Student: The target is a Lysozyme inhibitor LprI-like N-terminal domain-containing protein from Bacteroidota, and the binder is a nanobody of 112 residues, numbered straight along the chain.
Target sequence: MAQRMKIDNTIVGMNKAIQEMSSAYDQLLNKYYNRLLKLLKPQDKATLVTTQKDWLQFRDTESKLIRTLSKDEYSGGGTIKSNIITSSYADLVVKRCIDIFNYYNNIVQSSK
Starting nanobody: EVQLVESGGGLVQAGGSLRLSCVASGITLSIAFMAWYRQPPGNERDWVATILLSITKYADSVKGRFTVSRDNAKNTLYLQMNSLEPEDTATYYCWDVQTEIWGQGTLVTVSS

Here is the predicted structure of the unmutated complex.
């Protein structure tokens, strides 16, 4: 019982930490998205707006797919399914955040 | 309060190696979005590398020669610099992307 309670608390604690991280990086993503948008000429802003809208849709549909594939009929009923779903969502946000930051940074570096 | 302290700089011969450290307090480096920058004498700060979780990105001028890593237990960020060239001479800074806090820097001098 102590071992099982320890495992259950670890899963809940990991999920909370991952969700807090993904929220922080969603905010940072939006910060650098807006900075990048300001650097673009008016005729080019629409391209960034469109790709970010498409990414938001991809994020949501990919998260739905991961939830679907986590069902017992496909995954065999693992004990950490909620961590995989939460972690996969955070990974999408983190990867987008670093990409948007790097697009911004590349413009700033090249305008020197 | 966030503080970043760089160390490990010094004089090194061309072709040599050096490892820089950035000790952090007030943030948890394991989840932080961190960067290395460098400022060559008489020039502006240039981006060197970025790390967020397991994702790393490098400037083309250092790719294949420099590696970013972390020791989460020591809350320390590293920059391993191999095959050093005189143009790598600079003051090196770590930077927290979220808080925009800079370290004080550590000087690297690469002699021919």
């Amino acid at each position: 019982m102590a071992q099982r309670m320890k495992i259950d608390n670890t899963i809940v604690g990991m999920n909370k930490a991952i969700q807090e991280m993904s929220s922080a990086y969603d905010q940072l993503l939006n910060k650098y998205y807006n900075r990048l948008l300001k650097l673009l000429k008016p005729q080019d802003k629409a391209t960034l707006v469109t790709t970010q809208k498409d990414w938001l849709q991809f994020r949501d549909t990919e998260s739905k797919l991961i939830r679907t594939l986590s069902k017992d009929e496909y995954s065999g009923g693992g004990t950490i399914k909620s961590n995989i779903i939460t972690s996969s969502y955070a990974d999408l946000v983190v990867k987008r955040c670093i990409d948007i930051f790097n697009y911004y940074n590349n413009i700033v570096q090249s305008s020197k | 309060e966030v503080q970043l302290v760089e160390s490990g700089g010094g004089l090194v011969q061309a072709g040599g190696s050096l490892r820089l450290s950035c000790v952090a307090s007030g943030i948890t480096l394991s989840i932080a979005f961190m960067a290395w920058y460098r400022q060559p004498p008489g020039n502006e700060r240039d981006w060197v590398a970025t790390i967020l979780l397991s994702i790393t990105k490098y400037a083309d001028s250092v790719k294949g020669r420099f590696t970013v890593s972390r020791d989460n237990a020591k809350n320390t960020l590293y920059l391993q610099m191999n095959s050093l060239e005189p143009e790598d001479t600079a003051t090196y800074y770590c930077w927290d992307v979220q808080t925009e806090i800079w370290g004080q820097g550590t000087l690297v001098t690469v002699s021919s």
How does this starting design sit on the target?

Tutor: Mostly on helices. The first loop places binder Ile31 on target Met21 and binder Phe33 on target Leu28, Cys97, Ile98 and Phe101. In the second loop, binder Leu52, Leu53 and Ile55 cover target Tyr25, Met21, Val94 and Ile98, and binder Lys57 pairs its charge with target Asp99. In the third loop, binder Trp95 and Val97 meet target Phe101, while binder Glu100 faces target Lys31 and Arg35. Framework residues Arg45, Asp46 and Trp47 reach target Lys112, Asn105 and Gln109. Nothing here is measured: models generate the interfaces, and the effects on binding are predicted by scoring them.

Student: What does the mutant Thr50Phe + Leu52Ile + Glu100Leu do?

Tutor: It is predicted to destabilize the complex strongly, so the parent sequence stays as it is. There, Thr50 lies against target Phe101, Leu52 covers target Tyr25, Val94 and Ile98, and Glu100 forms salt bridges with target Lys31 and Arg35. The model finds no trustworthy placement for the mutant, so its new contacts can't be read. Leucine cannot keep a salt bridge, but with three substitutions together, the blame can't be assigned.

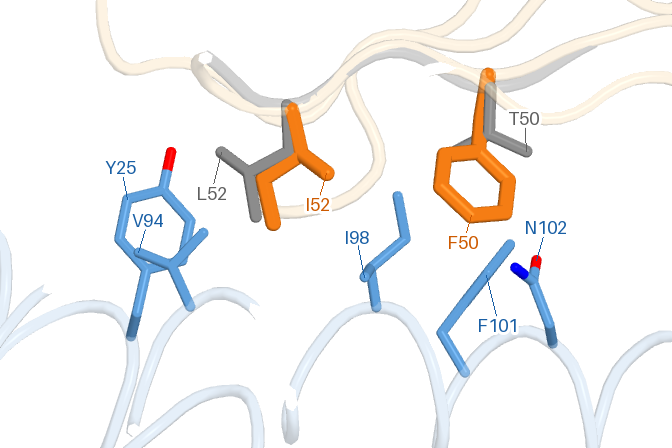
Thr50Phe and Leu52Ile laid onto the starting pose, with the old side chains in gray, the new ones in orange and target residues including Tyr25, Val94, Ile98 and Phe101 in blue. Here and below, any dashes link polar atoms that lie close in one sampled model; the text goes by what most predictions agree on, which may be fewer bonds.

Student: And Lys57Asn + Val97Tyr, in the second and third loops?

Tutor: Predicted affinity decreases sharply, and the parent sequence is kept. Its Lys57 rests on target Ile98 and pairs with target Asp99; asparagine has no charge to offer in return. Its Val97 sits among target Leu28, Tyr32 and Phe101, where tyrosine is much bulkier and may not fit. Either change could matter, and again the modelled complex is too uncertain to show which does.

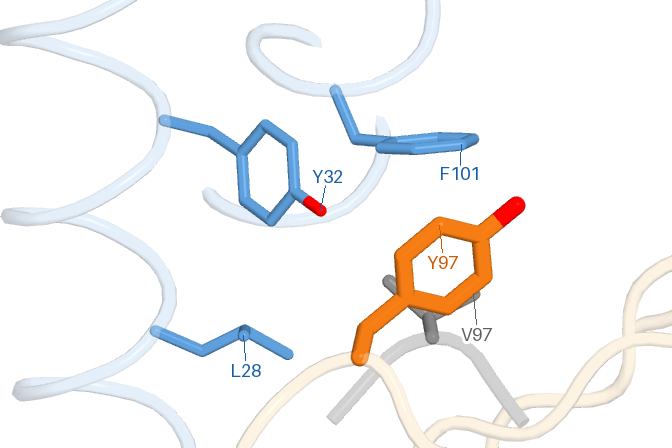
Val97Tyr in the third loop, with target Leu28, Tyr32 and Phe101.

Student: What about a single substitution in the third loop, Gln98Met?

Tutor: It is predicted to be helpful, and this mutant becomes the parent sequence. Gln98 makes only glancing contact with target Ala24, Leu28 and Lys31. Met98 settles against target Ala24, Tyr25 and Leu28. The likely reason is polarity: methionine's greasy side chain suits these neighbors better than glutamine's polar one. Nothing else changes in the sequence, so the predicted gain belongs to this substitution.

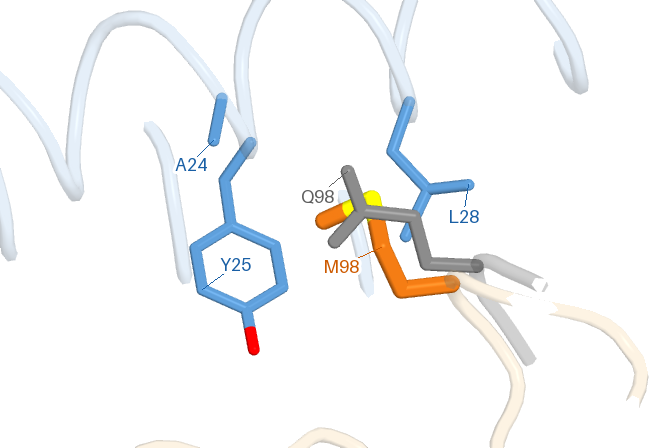
Gln98Met, with target Ala24, Tyr25 and Leu28.

Student: With Met98 in place, how does Lys57Ile + Val97Tyr fare?

Tutor: It underperforms in silico by a wide margin, and the parent sequence holds. Isoleucine could still touch target Ile98 but cannot pair with target Asp99, and Tyr97 again puts a large ring where valine met target Leu28, Tyr32 and Phe101. Val97Tyr is now in two failing mutants, which makes its bulk suspect. Position 57 changes both times, though, so the suspicion isn't proof.

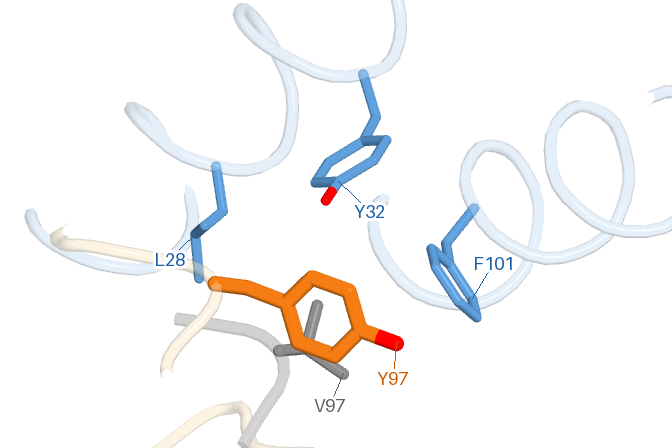
Val97Tyr in the Met98 background, with target Leu28, Tyr32 and Phe101.

Student: Suppose only the first loop changes, with Phe33Trp?

Tutor: This is predicted to be very harmful, so Phe33 stays. In the parent sequence, Phe33 packs against target Tyr25, Leu28, Cys97, Ile98 and Phe101, and its backbone hydrogen-bonds to target Tyr25. Trp33 keeps the other four neighbors but loses both contacts with Tyr25. Binder Glu44 also comes away from target Lys112. Tryptophan's extra size probably costs the loop its close approach to Tyr25.

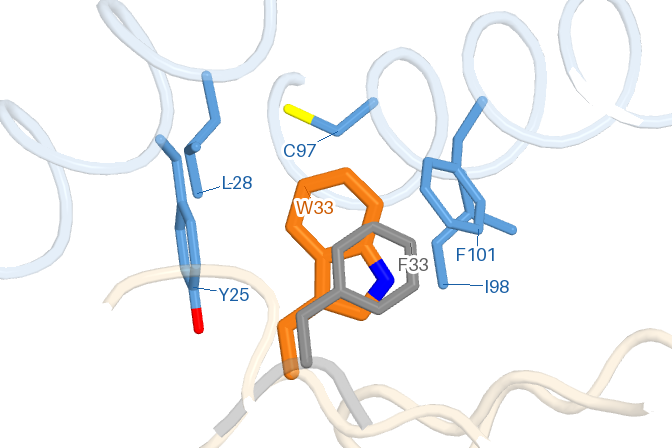
Phe33Trp, with target Tyr25, Leu28, Cys97, Ile98 and Phe101.

Student: Then Lys57Leu + Met98Phe?

Tutor: The mutant is predicted to destabilize the complex, though less drastically than the others that failed, and the parent sequence is retained. Leu57 still covers target Ile98 and adds target Asn102, but the salt bridge with target Asp99 is gone. Phe98 touches the same target residues as Met98: Ala24, Tyr25 and Leu28. The lost charge pair is the clearest difference, so it is a reasonable suspect, but the two substitutions are not separated.

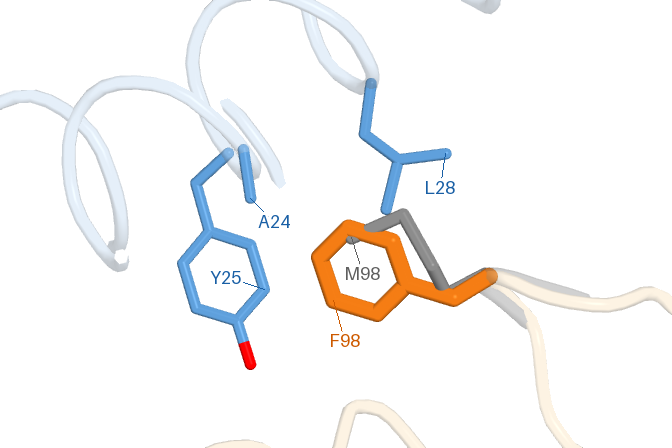
Met98Phe, with target Ala24, Tyr25 and Leu28.

Student: What happens with Ile31Trp + Ala32Met + Glu100Tyr?

Tutor: Predicted affinity drops heavily, and none of the three is carried forward. Ile31 lies on target Met21 and its backbone hydrogen-bonds to target Tyr25; Ala32 only grazes Tyr25; Glu100 holds its salt bridges with target Lys31 and Arg35. All three replacements are larger, and Tyr100 is also uncharged. Crowding in the first loop is possible, but without a dependable modelled pose it remains a guess.

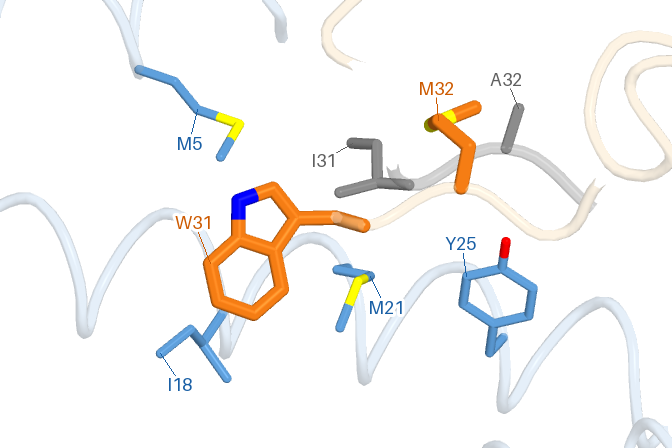
Ile31Trp and Ala32Met, with target Met5, Ile18, Met21 and Tyr25.

Student: And Leu52Ile + Glu100Ile, which leaves Thr50 alone?

Tutor: In silico it falls far behind the parent sequence, which remains unchanged. Leu52 normally covers target Tyr25, Val94 and Ile98. Isoleucine is the same size but branches differently, and Ile100 gives up the charge facing target Lys31 and Arg35. Leu52Ile has now failed twice, each time beside a greasy replacement for Glu100. So a failure of this kind doesn't need Thr50Phe, but positions 52 and 100 remain entangled.

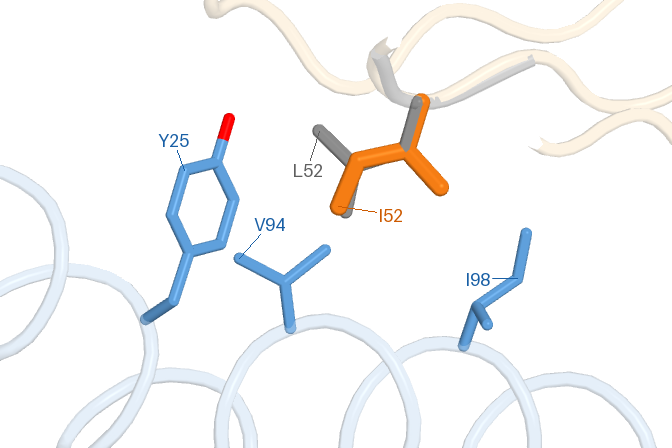
Leu52Ile laid onto the parent pose, with target Tyr25, Val94 and Ile98.

Student: Phe33Tyr + Glu100Asp looks milder on paper. How does it do?

Tutor: It is predicted to be severely harmful, and the parent sequence stands. Tyrosine is phenylalanine plus a hydroxyl, set among target Tyr25, Leu28, Cys97, Ile98 and Phe101. Aspartate keeps the negative charge opposite target Lys31 and Arg35, but on a shorter side chain. The model can't place this mutant convincingly, so the contacts don't tell us which substitution does the damage.

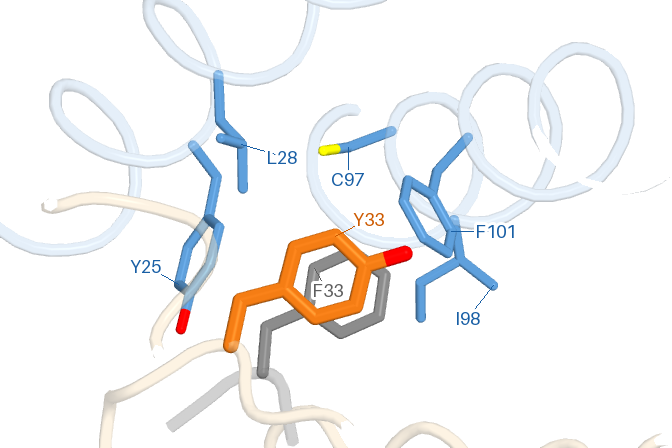
Phe33Tyr, with target Tyr25, Leu28, Cys97, Ile98 and Phe101.

Student: What about Phe33Met + Ile55Tyr?

Tutor: This mutant outperforms in silico and becomes the parent sequence. Met33 keeps its backbone hydrogen bond to target Tyr25 and its packing on Tyr25, Cys97, Ile98 and Phe101, losing only Leu28. Ile55 touched target Ile98 alone; Tyr55 hydrogen-bonds to target Asp91 and also packs against Asp91, Val94, Lys95 and Ile98. Tyrosine, both aromatic and polar, plausibly suits that mixed patch. The pair shares the credit for now.

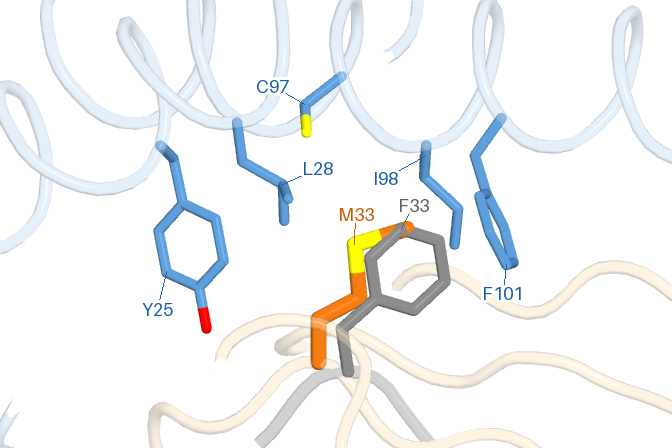
Phe33Met, with target Tyr25, Leu28, Cys97, Ile98 and Phe101.

Student: Can the two be separated, say with Tyr55Ile while Met33 stays?

Tutor: That reversal is predicted to destabilize the complex strongly, so Tyr55 remains. Ile55 keeps target Lys95 and Ile98 but loses the hydrogen bond to target Asp91 and the packing on Asp91 and Val94. Isoleucine has no polar group to offer Asp91, which probably explains part of the loss. Since only this residue changes, Tyr55 clearly matters to the prediction when Met33 is present.

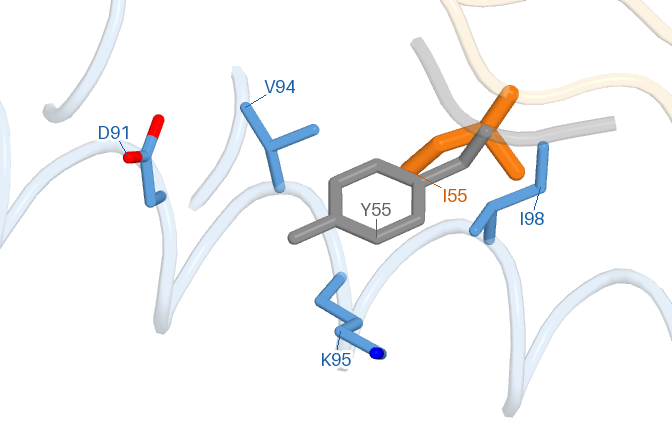
Tyr55Ile, with target Asp91, Val94, Lys95 and Ile98.

Student: How does Tyr55Gly + Met98Ile compare?

Tutor: Much worse by prediction, and neither substitution is kept. Glycine has no side chain to replace what Tyr55 gives target Asp91, Val94, Lys95 and Ile98. That alone could be costly. Ile98 is still greasy but shaped differently from the methionine that lies on target Ala24, Tyr25 and Leu28. Its own effect is hidden behind the glycine, and the modelled pose is too unsure to help.

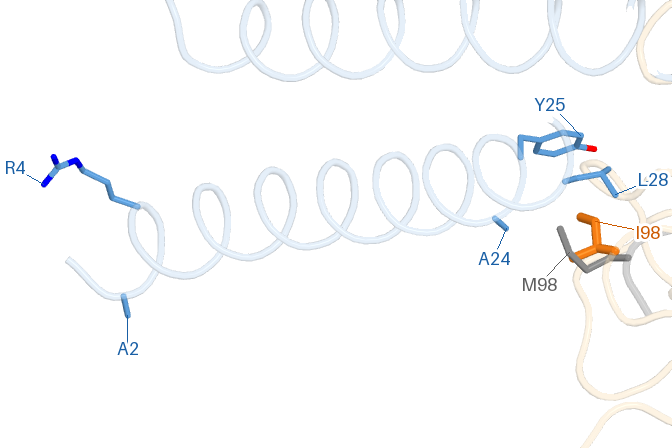
Met98Ile, with target residues including Ala24, Tyr25 and Leu28.

Student: Val97Ile adds just a little bulk. What is its outcome?

Tutor: It is predicted to be harmful, clearly though not drastically, so Val97 stays. Ile97 still meets target Tyr32 and Phe101 but loses Leu28. Elsewhere, binder Met33 gives up both its backbone hydrogen bond to target Tyr25 and its packing there. New contacts from binder Glu44 to target Lys112 and from binder Leu52 to target Ile98 don't make up for this. Even modest extra size seems unwelcome at position 97.

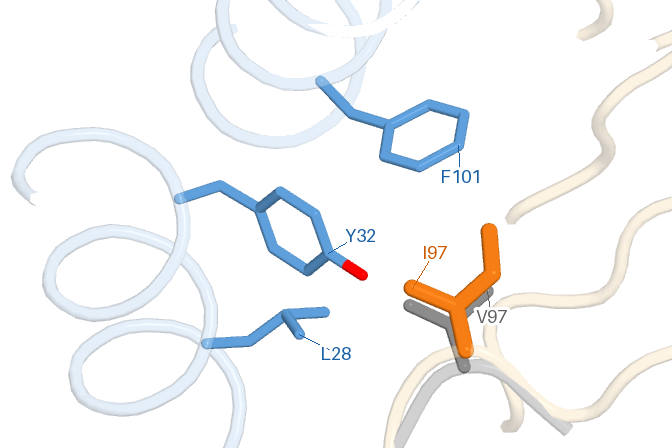
Val97Ile, with target Leu28, Tyr32 and Phe101.

Student: And Met33Tyr, on its own this time?

Tutor: It is predicted to be harmless, about level with the parent sequence, which keeps Met33. Tyr33 retains the backbone hydrogen bond to target Tyr25 and swaps packing on target Cys97 for Leu28. Around it, binder Tyr55 and Lys57 gain hydrogen bonds to target Asn102 and Asn106, while binder Tyr37 loses one to target Asn105. Gains and losses seem to balance. Tyrosine is therefore tolerated at 33 in this background, despite the earlier failure alongside Glu100Asp.

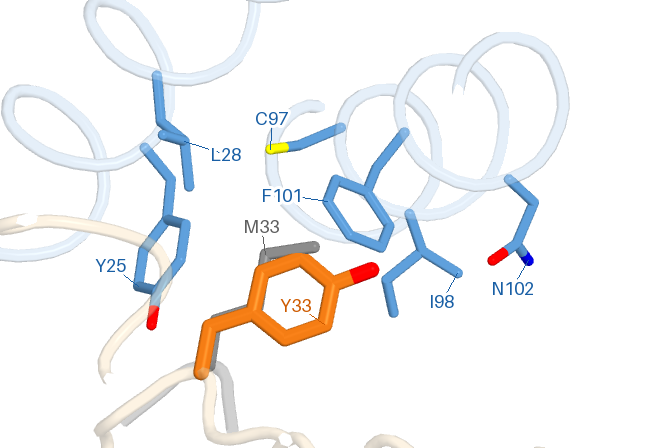
Met33Tyr, with target residues including Tyr25, Leu28, Cys97, Ile98 and Phe101.

Student: What of Ser30Arg + Ile31Thr + Met34Ile, all in the first loop?

Tutor: Predicted affinity increases, and the triple mutant becomes the parent sequence. The contacts don't explain why. Positions 30 and 34 have no lasting contact with the target before or after. Thr31 keeps target Met21 and the backbone hydrogen bond to target Tyr25, but loses Met5, and binder Tyr37 loses its hydrogen bond to target Asn105. The three substitutions must share the gain.

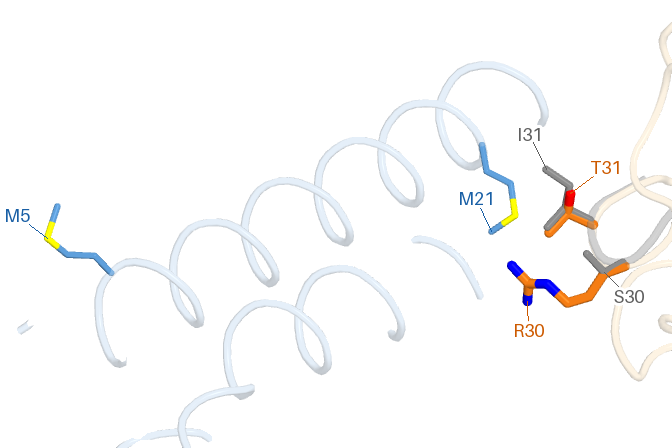
Ser30Arg and Ile31Thr, with target Met5 and Met21.

Student: Then Ala32Leu + Ile51Asp?

Tutor: The pair is predicted to be very harmful, and the parent sequence is unchanged. The whole modelled pose moves. Binder Met33 loses its backbone hydrogen bond to target Tyr25 and its packing on target Cys97 and Phe101, while new contacts at Leu52, Tyr55 and Lys57 don't compensate. Ile51 only brushes target Ile98, but a charged aspartate is a poor match for that greasy neighbor. That may contribute, as may the larger Leu32.

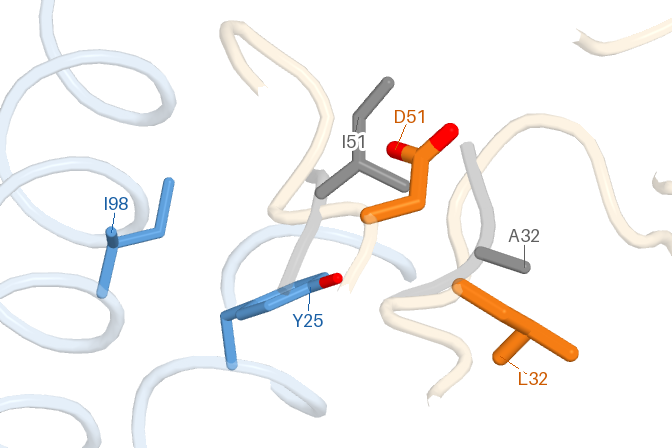
Ala32Leu and Ile51Asp, with target Tyr25 and Ile98.

Student: Does Tyr55Arg work, given target Asp91 nearby?

Tutor: No, it underperforms in silico, by a plain margin, and Tyr55 is kept. Arg55 does form a salt bridge with target Asp91, but it also brings its positive charge close to target Lys95 and loses the packing on target Val94. Like charges repel, which probably offsets some of the benefit. One favorable charge pair doesn't replace tyrosine's broader set of contacts.

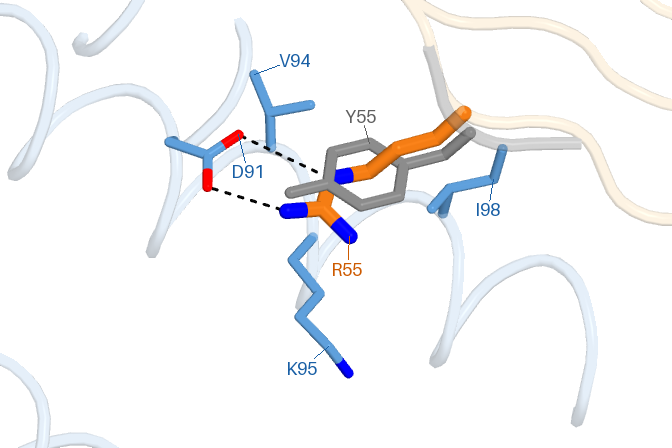
Tyr55Arg, with target Asp91, Val94, Lys95 and Ile98.

Student: And Glu100Ser alone?

Tutor: It is predicted to be neutral, so the parent sequence stays. Ser100 loses the salt bridges with target Lys31 and Arg35 and barely reaches Lys31, yet the ranking hardly moves. Binder Tyr37 regains a hydrogen bond to target Asn105, which may offset a little. Those salt bridges therefore seem to add little here, and the earlier failures involving position 100 can't be put down simply to losing them.

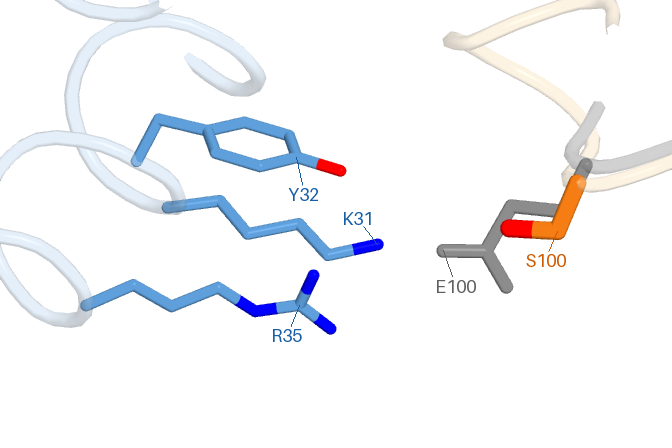
Glu100Ser, with target Lys31, Tyr32 and Arg35.

Student: Which sequence is the best overall?

Tutor: The one carrying Ser30Arg, Ile31Thr, Phe33Met, Met34Ile, Ile55Tyr and Gln98Met, predicted to bind far better than the starting design.
Best design: EVQLVESGGGLVQAGGSLRLSCVASGITLRTAMIAWYRQPPGNERDWVATILLSYTKYADSVKGRFTVSRDNAKNTLYLQMNSLEPEDTATYYCWDVMTEIWGQGTLVTVSS

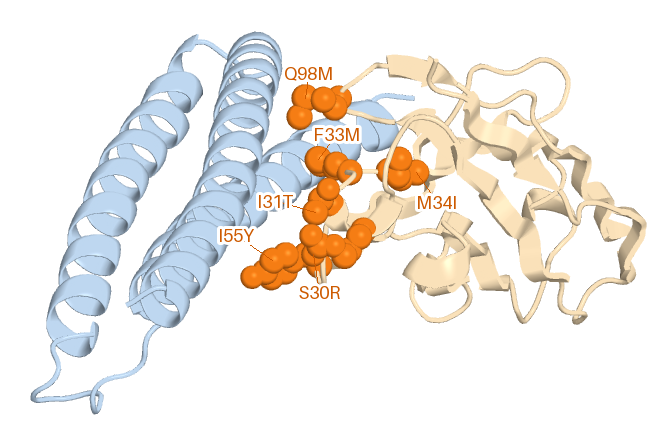
The whole final complex, with the target in pale blue, the nanobody in pale orange and the side chains that differ from the start as orange spheres.

Student: So what does this target want from a binder?

Tutor: The predictions favor greasy side chains of the right size over the helices, with polar groups where the target offers a partner. Position 55 gives the clearest lesson: tyrosine serves target Asp91, Val94, Lys95 and Ile98 together, while isoleucine and arginine alone both do worse. At 98, methionine beats glutamine against target Ala24, Tyr25 and Leu28; phenylalanine and isoleucine appear only in failing pairs.

Position 97 favors small valine: isoleucine is worse, and tyrosine fails twice, though always alongside a change at 57. Position 33 accepts methionine or tyrosine about equally in the later background, but tryptophan is a poor choice in the earlier one. Keeping lysine at 57, opposite target Asp99, is prudent, since every mutant that loses it fares worse, but no mutant tests it alone.

Leucine at 52 is also worth keeping, with the same doubt. Position 100 tolerates serine, so its charge looks optional. Avoid extra bulk at 97, and be wary of a negative charge at 51, where the evidence comes from a pair. Framework residues Arg45, Asp46 and Trp47 hold the edge near target Lys112 and Gln109, but no substitution tests them. All of this is a guide to what the predictions reward; whether any of these designs really binds is unknown.